# An antibody Fv against an archaeal transcription elongation factor

The target was a transcription elongation factor from an unclassified Candidatus Bathyarchaeota: MGRKRQKVVKIIKKKLPDQYLCPNCGMNTVGIVLHPNEGLARIICSNCSLKQQFPVPENTGPVDAYCIFVDKYYGAQEPPKQ

The starting Fv, numbered sequentially along each chain, was: VH: EVKLLESGPGLVQPSQTLSLTCTVSGFSLTSYDVSWVRQPPGKGLEWIAAIDIFGNTFYNSALKSRLSINRDTSKSQVFLKMNSLQTEDTAIYFCTRGEPLSDLAYWGPGTMVTVSS VL: DIQMTQSPPSLSASLGDKVTITCQASQDIYEQLAWYQQKPGKAPRQLIRYTSKLDLGTPSRFSGSGSGRDFSFSISNVASEDIASYYCLQEYRGDTFGAGTKLEIK

Backbone model:
């Protein structure tokens, strides 16, 4: 669950999700979307439009999904074997 | 039921601004991205813009200087504006909704825009 | 920007044939490619997402494969209702359609 992060003084229209460093363009513009019913996470960089979707364990939070994305980006330049 | 319906002016003159509205139902704009795709008569599909669940905007780089996409989540509407219209902007304009693993999963029927004197 | 080179621009098939359409990306897009069918006068319909995952309602005679930069779409046992234009879409960075392939039945 992407709970928690939240809260407090945020303006109603202000975006709630943290923005993370994009390994492709270097800007802090990566957003994370969780789809727990499908067991997926989606990332999108609002600066360079890089997008990826990948499976995540149950109860994966946004920080955890971001770490999985970064690991895939740097460590898995080739398809995984199984 | 997921539905998207485009509406627009039909005929516009060169140099004017195109204003299109996509009215959606069956889902919330805070839960799914919406994109615009166009197709000139007899030609292929061209993705032109999107707005994500957070309100971030994305544009086709060749058109970016002329485009603006916005939304009103309380009215379930997405708006596209395109400035400085030319005849090559004549096309059917579709709005689309994404979902997991798919950016352009649901499509409206499209609205024809003709740019002519 | 990512370019998609789709081949062939058109093709003619007999009923029952197997046909194959290809798309090549200008850079690695991993598995983030979709295939669309568009019949004359209609909005496009997604047939395949994420390279090879058939969308609900897509007949099993349609298939997709590939990875990285090179992707294929095939229709086995071509039927008259398959007369349409077909497009690939990369979804890795922004969104870019291939130029399309028009399928005709001779």
């Amino acid at each position: 669950m992407g709970r928690k992060r939240q809260k407090v003084v945020k303006i109603i229209k202000k975006k709630l999700p943290d923005q993370y460093l994009c390994p492709n363009c270097g800007m802090n513009t990566v957003g994370i979307v969780l789809h727990p019913n499908e067991g997926l996470a989606r990332i999108i960089c609002s600066n360079c439009s890089l997008k990826q979707q990948f499976p995540v364990p149950e109860n994966t939070g946004p920080v955890d999904a971001y770490c999985i994305f970064v690991d895939k980006y740097y460590g898995a330049q080739e398809p995984p074997k199984q | 039921e997921v539905k998207l319906l485009e509406s627009g002016p039909g005929l516009v003159q060169p140099s004017q601004t195109l204003s299109l509205t996509c009215t959606v139902s069956g889902f919330s704009l805070t839960s799914y991205d919406v994109s615009w795709v166009r197709q000139p008569p007899g030609k292929g599909l061209e993705w032109i813009a999107a707005i994500d669940i957070f309100g971030n905007t994305f544009y086709n780089s060749a058109l970016k200087s002329r485009l603006s996409i916005n939304r009103d989540t309380s009215k379930s509407q997405v708006f596209l504006k395109m400035n400085s219209l030319q005849t090559e902007d004549t096309a059917i304009y579709f709005c689309t909704r994404g979902e997991p693993l798919s950016d352009l999963a649901y499509w409206g029927p499209g609205t024809m825009v003709t740019v002519s004197s | 920007d990512i370019q998609m080179t789709q081949s062939p621009p058109s093709l003619s098939a007999s009923l029952g044939d197997k046909v194959t359409i290809t798309c090549q990306a200008s850079q690695d897009i991993y598995e983030q490619l979709a295939w669309y069918q568009q019949k004359p006068g209609k909005a496009p319909r997604q047939l395949i997402r994420y390279t090879s995952k058939l969308d609900l309602g897509t007949p099993s005679r349609f298939s997709g494969s590939g990875s990285g930069r090179d992707f294929s779409f095939s229709i086995s046992n071509v039927a008259s209702e398959d007369i349409a234009s077909y497009y690939c879409l990369q979804e890795y960075r922004g969104d870019t359609f291939g130029a399309g392939t028009k399928l005709e039945i001779k």

All structures and binding changes described here were computed, and none was observed in an experiment.

## The VL loops around target Lys51

Round 1 combined three VL swaps, glutamate 91 to histidine, tyrosine 92 to phenylalanine and aspartate 95 to phenylalanine, and ranked about level with the starting design. The Fv took a different pose. VL residue 92 left target Leu50, Lys51 and Gln52 for Asp71 and Lys72, the VL His91 backbone hydrogen-bonded to Lys72, and VL residue 95 lost its salt bridge to Lys51. The starting design remained the template, the best so far and the basis for further swaps.

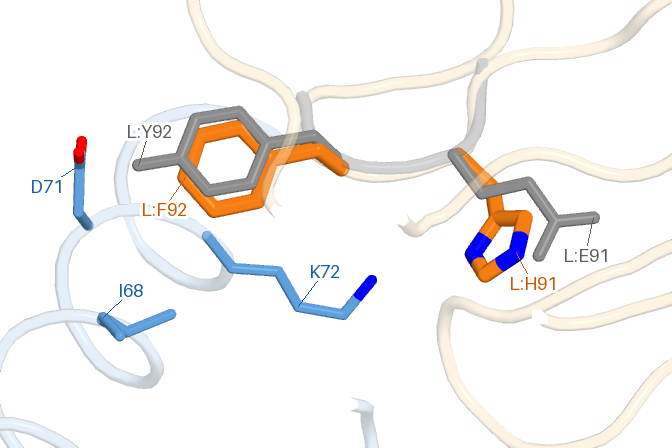
VL Glu91 to histidine and Tyr92 to phenylalanine near target Ile68, Asp71 and Lys72, with the old binder laid onto the new pose (old side chains gray, new ones orange, target blue). These views use one predicted model apiece and draw its polar contacts as dashes; the discussion ignores those that don't recur across predictions.

Round 2, VL glutamine 32 to glycine, was predicted to be harmful. The glutamine had hydrogen-bonded to the backbone of target Lys51, which glycine has no side chain to reach. The variant could not be placed reliably, so the importance of that bond was only an inference.

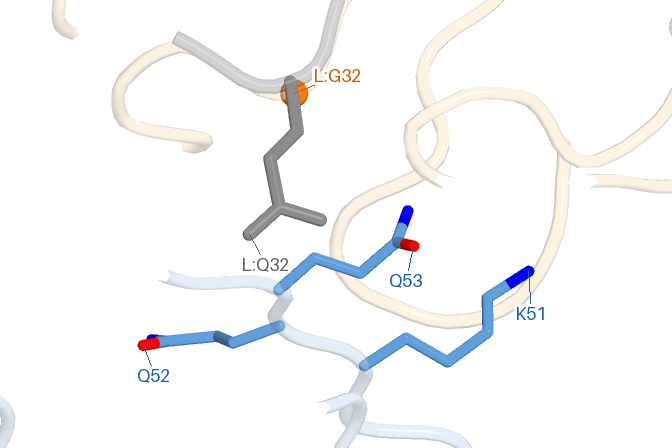
VL Gln32 to glycine, with target Lys51, Gln52 and Gln53.

## CDR-H2 against target Ile44 and Ser46

In round 3, VH phenylalanine 58 to methionine ranked lower. The ring had rested on target Ile44 and Ser46, whereas the slimmer, more flexible methionine kept only Ile44.

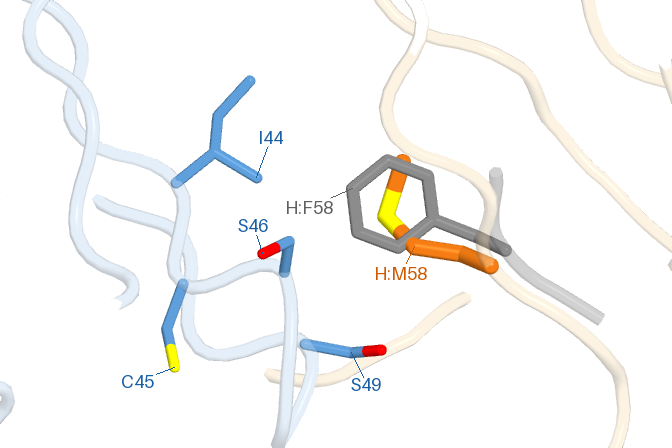
VH Phe58 to methionine, with target Ile44, Cys45, Ser46 and Ser49.

Round 4 changed VH phenylalanine 58 to valine and was also computed to be unfavorable. Valine touched both target residues, while VL contacts were reshuffled, with gains at target Gln52 and Lys72 and losses at Cys48 and Lys51. Hydrophobicity alone seemed insufficient here, perhaps because neither replacement offered a broad, flat face.

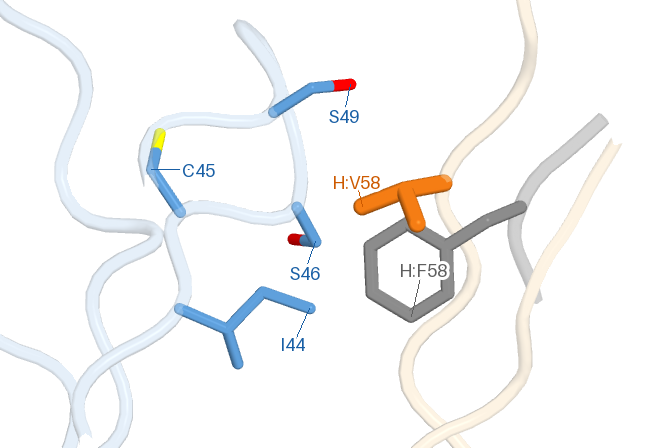
VH Phe58 to valine, beside target Ile44, Cys45, Ser46 and Ser49.

## The light chain along target residues 49 to 53

With VL glutamine 32 and VH phenylalanine 58 still in place, round 5 changed VL glycine 94 to aspartate, and the modelled interaction got stronger. Aspartate kept the glycine's backbone hydrogen bonds to target Ser49 and Lys51 and added a side-chain bond to Ser49, whose hydroxyl suits a carboxylate. Elsewhere, VL Tyr30 packed on target Gln52 and bonded to the Lys72 backbone, and VL Gln32 reached the Gln53 backbone. The new bond may have settled the light chain against the strand. This variant became the template.

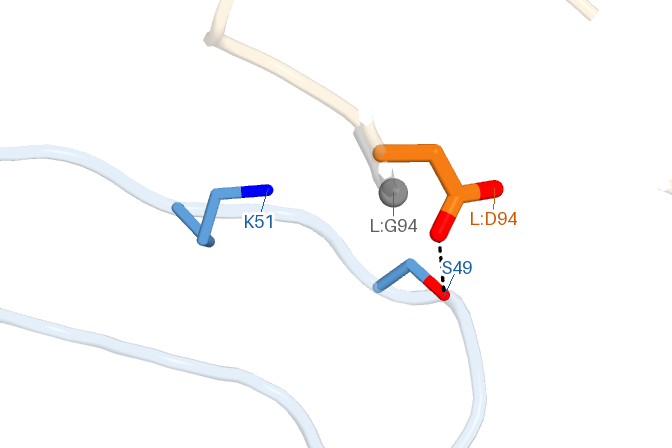
VL Gly94 to aspartate, with target Ser49 and Lys51.

Round 6 made the VL tyrosine 92 to phenylalanine swap alone, and it ranked lower. The ring still lay on target Leu50 and Gln52, and the backbone still paired with Lys51. However, the contacts just gained by VL Tyr30 and Gln32 disappeared, suggesting that the hydroxyl helped position neighboring residues.

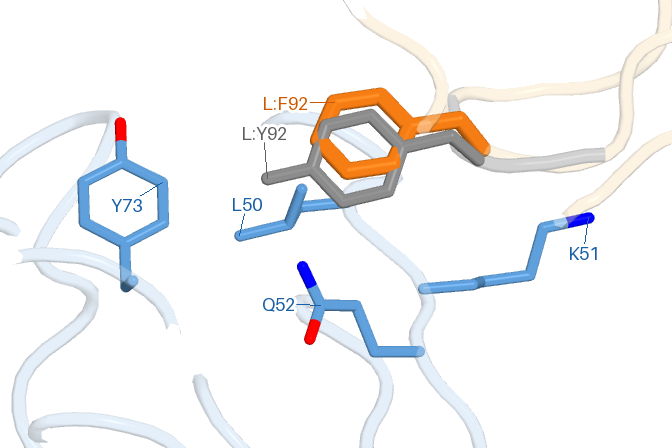
VL Tyr92 to phenylalanine, with target Leu50, Lys51, Gln52 and Tyr73.

The modelled interaction got weaker in round 7, VL tyrosine 50 to histidine. Tyrosine had hydrogen-bonded to the backbone of target Gln53, but histidine, probably too short, only grazed that residue. The same VL Tyr30 and Gln32 contacts were lost again.

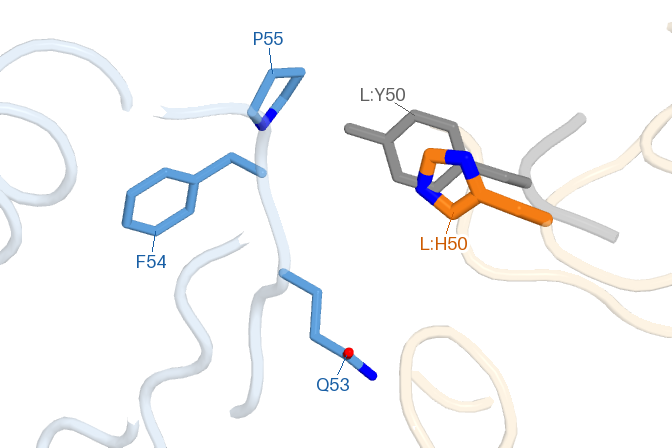
VL Tyr50 to histidine, with target Gln53, Phe54 and Pro55.

## The heavy-chain contacts at target Ile44 and Leu40

Round 8, VH phenylalanine 58 to asparagine, was predicted to be very harmful. In this template the ring covered target Ile44, Ser46 and Ser49, and the variant yielded no dependable pose. A small polar amide was presumably a poor partner for isoleucine.

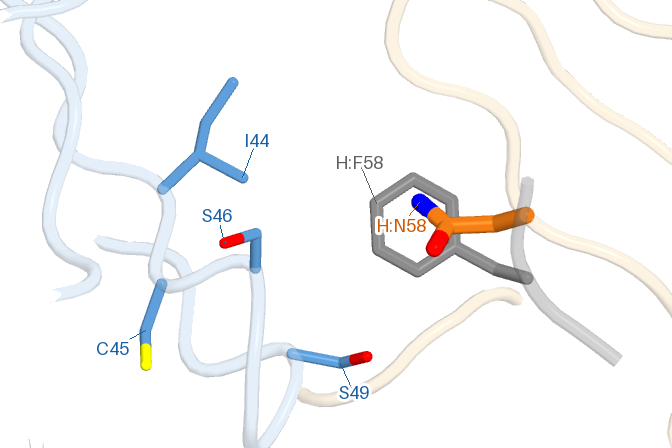
VH Phe58 to asparagine, with target Ile44, Cys45, Ser46 and Ser49.

Round 9 joined VH phenylalanine 58 to proline, VH leucine 101 to proline and VL glutamine 32 to tyrosine, and ranked far lower. Again the pose was uncertain. Besides the VH Phe58 patch, the swaps affected VH Leu101, which packed on target Leu40 and Gln53, and VL Gln32, which bonded to the Lys51 and Gln53 backbones. Proline restricts a loop and tyrosine is bulkier than glutamine, but no single swap could be blamed.

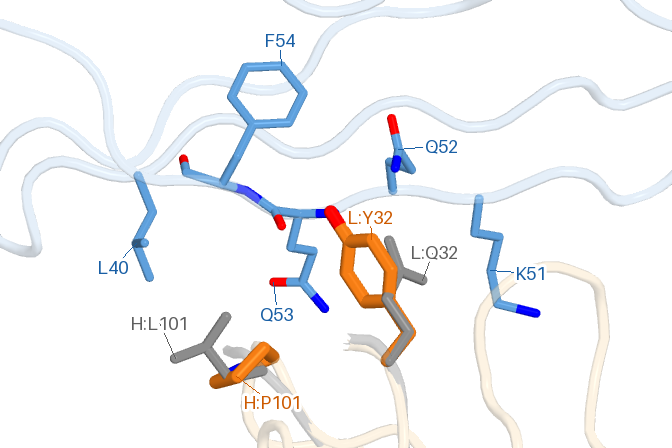
VL Gln32 to tyrosine and VH Leu101 to proline, laid onto the earlier pose, with target Leu40 and Lys51 through Phe54.

VH leucine 101 to methionine, in round 10, was computed to be unfavorable. Methionine kept the packing on target Leu40 and the backbone hydrogen bond to Gln53, but no longer packed against Gln53. VL Gln32 also lost its bond there, although VL Asp94 gained packing on Ser49. Leucine's branched end probably filled this site better.

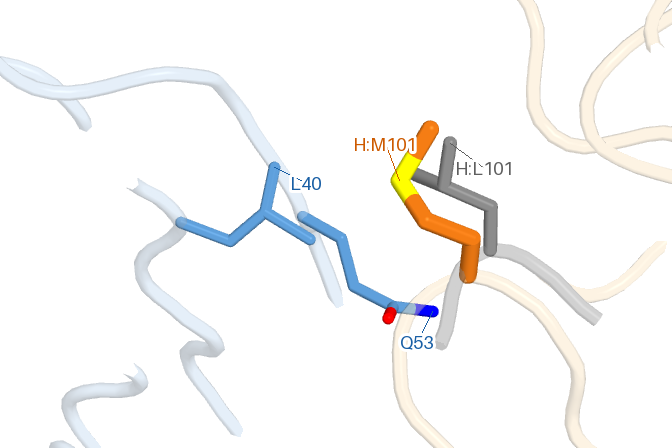
VH Leu101 to methionine, with target Leu40 and Gln53.

## CDR-L1 and the target helix

Round 11 brought together VH serine 31 to aspartate, VL tyrosine 30 to phenylalanine and VL arginine 93 to leucine, a combination predicted to be helpful. VL Phe30 gave up the hydrogen bond to the target Lys72 backbone and instead packed on Lys72 and Ala76 in the helix, as well as Gln52. VL Leu93 kept only target Leu50 from the arginine's contacts with Cys48, Ser49 and Leu50. VH residue 31 had no steady contact before or after. Better nonpolar packing was a plausible cause, though the swaps' contributions could not be separated. All three entered the template.

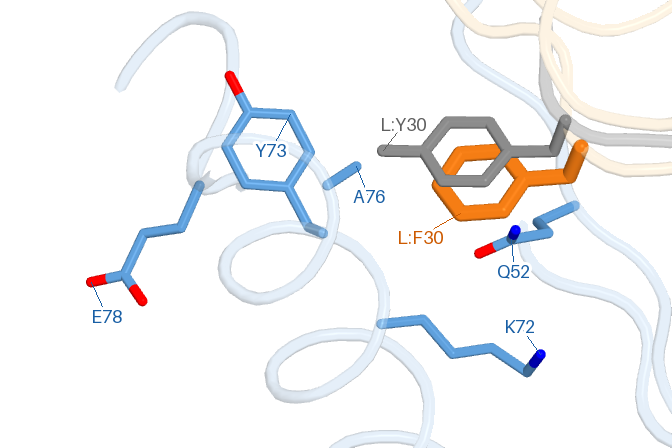
VL Tyr30 to phenylalanine, with target Gln52, Lys72, Tyr73, Ala76 and Glu78.

In round 12, VL phenylalanine 30 to leucine made the modelled interaction much weaker. Leucine held on to target Gln52 and Ala76 but missed Lys72. VL Gln32 and Glu91 lost hydrogen bonds to target Gln53 and Lys51, respectively, while VH Pro100 gained packing on Leu40. An aromatic ring seemed better able to span strand and helix.

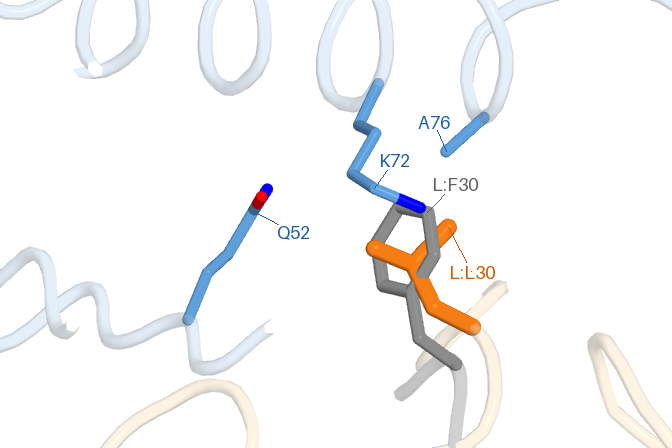
VL Phe30 to leucine, with target Gln52, Lys72 and Ala76.

## The salt bridge to target Arg42

Round 13, VH aspartate 33 to glutamate, ranked far lower. The salt bridge to target Arg42 survived, and VH Asp103 formed one with it too, while the VL Glu91 backbone lost its bond to target Lys51. The longer side chain may have shifted the fit, but these contacts did not explain so large a drop.

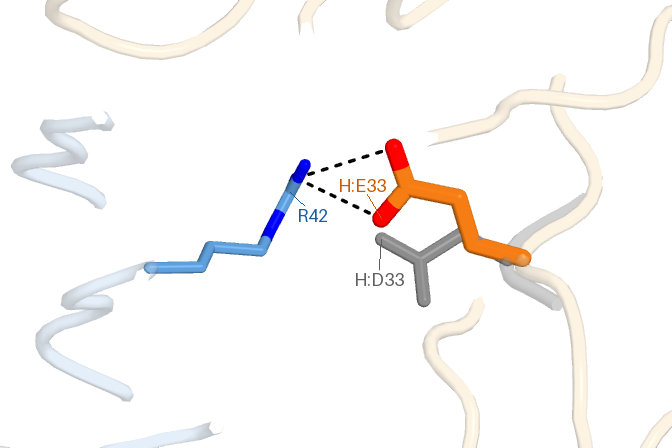
VH Asp33 to glutamate, with target Arg42.

## CDR-L3 over target Leu50

Round 14 changed VL leucine 93 to isoleucine and was computed to be favorable. Leucine had packed only on target Leu50, and isoleucine covered Ser49 as well. Branching closer to the backbone probably put nonpolar bulk nearer the strand. The swap was carried into the template.

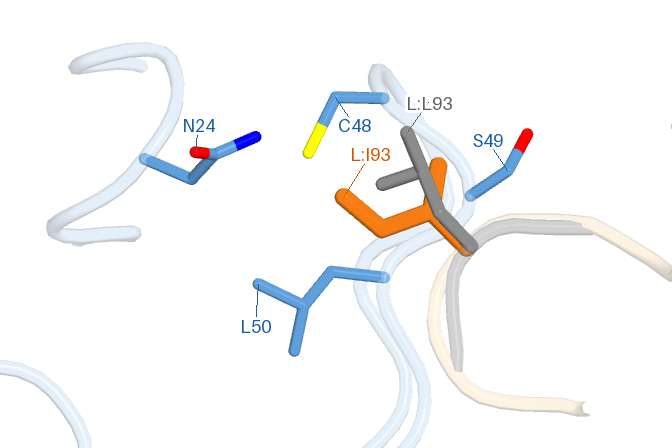
VL Leu93 to isoleucine, with target Asn24, Cys48, Ser49 and Leu50.

Round 15 repeated VL tyrosine 92 to phenylalanine on this template, and it ranked lower again. The ring kept target Leu50 but traded Gln52 for Tyr73, with the backbone bond to Lys51 intact. CDR-L1 gained contacts, including a salt bridge from VL Glu31 to target Lys72, but VL Asp28 left target Ala76. As in round 6, VL Gln32 lost its bond to the Gln53 backbone, again hinting at an indirect role for the hydroxyl.

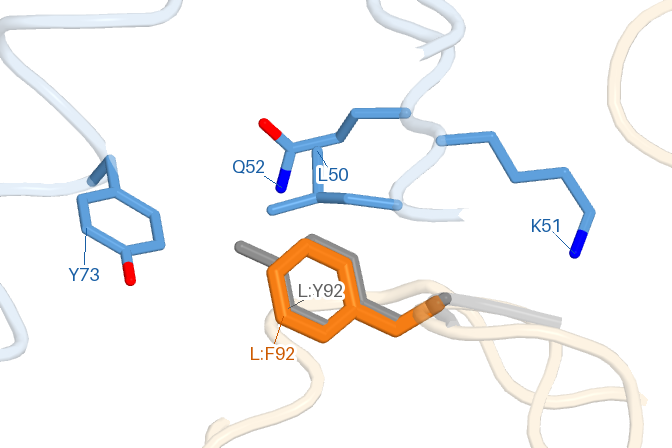
VL Tyr92 to phenylalanine, among target Leu50, Lys51, Gln52 and Tyr73.

## The CDR-H1 edge

VH threonine 30 to isoleucine, in round 16, was predicted to be harmless but no real help, and was not kept. Threonine had no steady contact, and isoleucine merely brushed target Ile12, probably burying too little surface to matter.

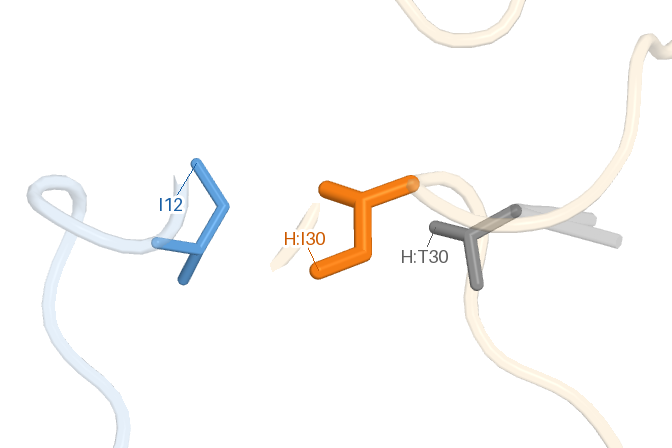
VH Thr30 to isoleucine, with target Ile12.

## The whole interface

The best design came from round 14. It carried VH Asp31 and VL Phe30, Ile93 and Asp94, had a confidently modelled interface and ranked far higher than the start.

Its sequence was: VH: EVKLLESGPGLVQPSQTLSLTCTVSGFSLTDYDVSWVRQPPGKGLEWIAAIDIFGNTFYNSALKSRLSINRDTSKSQVFLKMNSLQTEDTAIYFCTRGEPLSDLAYWGPGTMVTVSS VL: DIQMTQSPPSLSASLGDKVTITCQASQDIFEQLAWYQQKPGKAPRQLIRYTSKLDLGTPSRFSGSGSGRDFSFSISNVASEDIASYYCLQEYIDDTFGAGTKLEIK

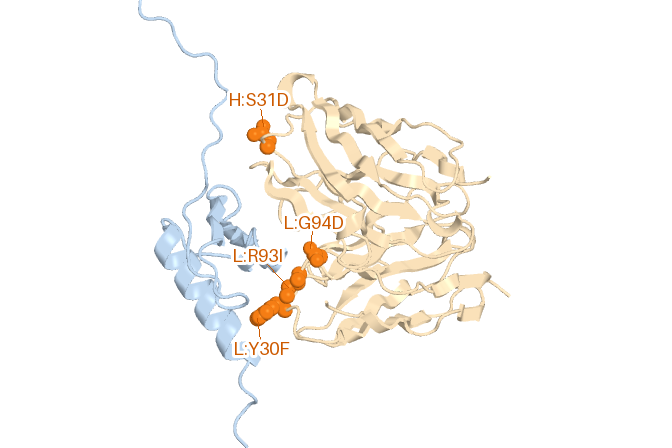
The whole final complex, with the target pale blue, the binder pale orange and side chains that differ from the start as orange spheres.

The predictions favored a binder that hydrogen-bonded along target residues 49 to 53. This took a carboxylate at VL 94 for Ser49, CDR-L3 backbone bonds to Ser49 and Lys51, and the polar reach of VL Gln32 and Tyr50. Around these bonds, they favored shape-matched packing: VL Tyr92 and Ile93 over target Leu50, VL Phe30 between Gln52 and the helix, VH Phe58 on Ile44 and Ser46, and VH Leu101 on Leu40 and Gln53. VH Asp33 and Asp103 supplied negative charge for target Arg42 and Lys51.

The changes they disfavored were replacing the rings at VH 58 or VL 30 with nonaromatic side chains, shortening VL 32 or VL 50, removing the VL Tyr92 hydroxyl, exchanging VH Leu101 for methionine, and lengthening VH Asp33, even with its charge preserved.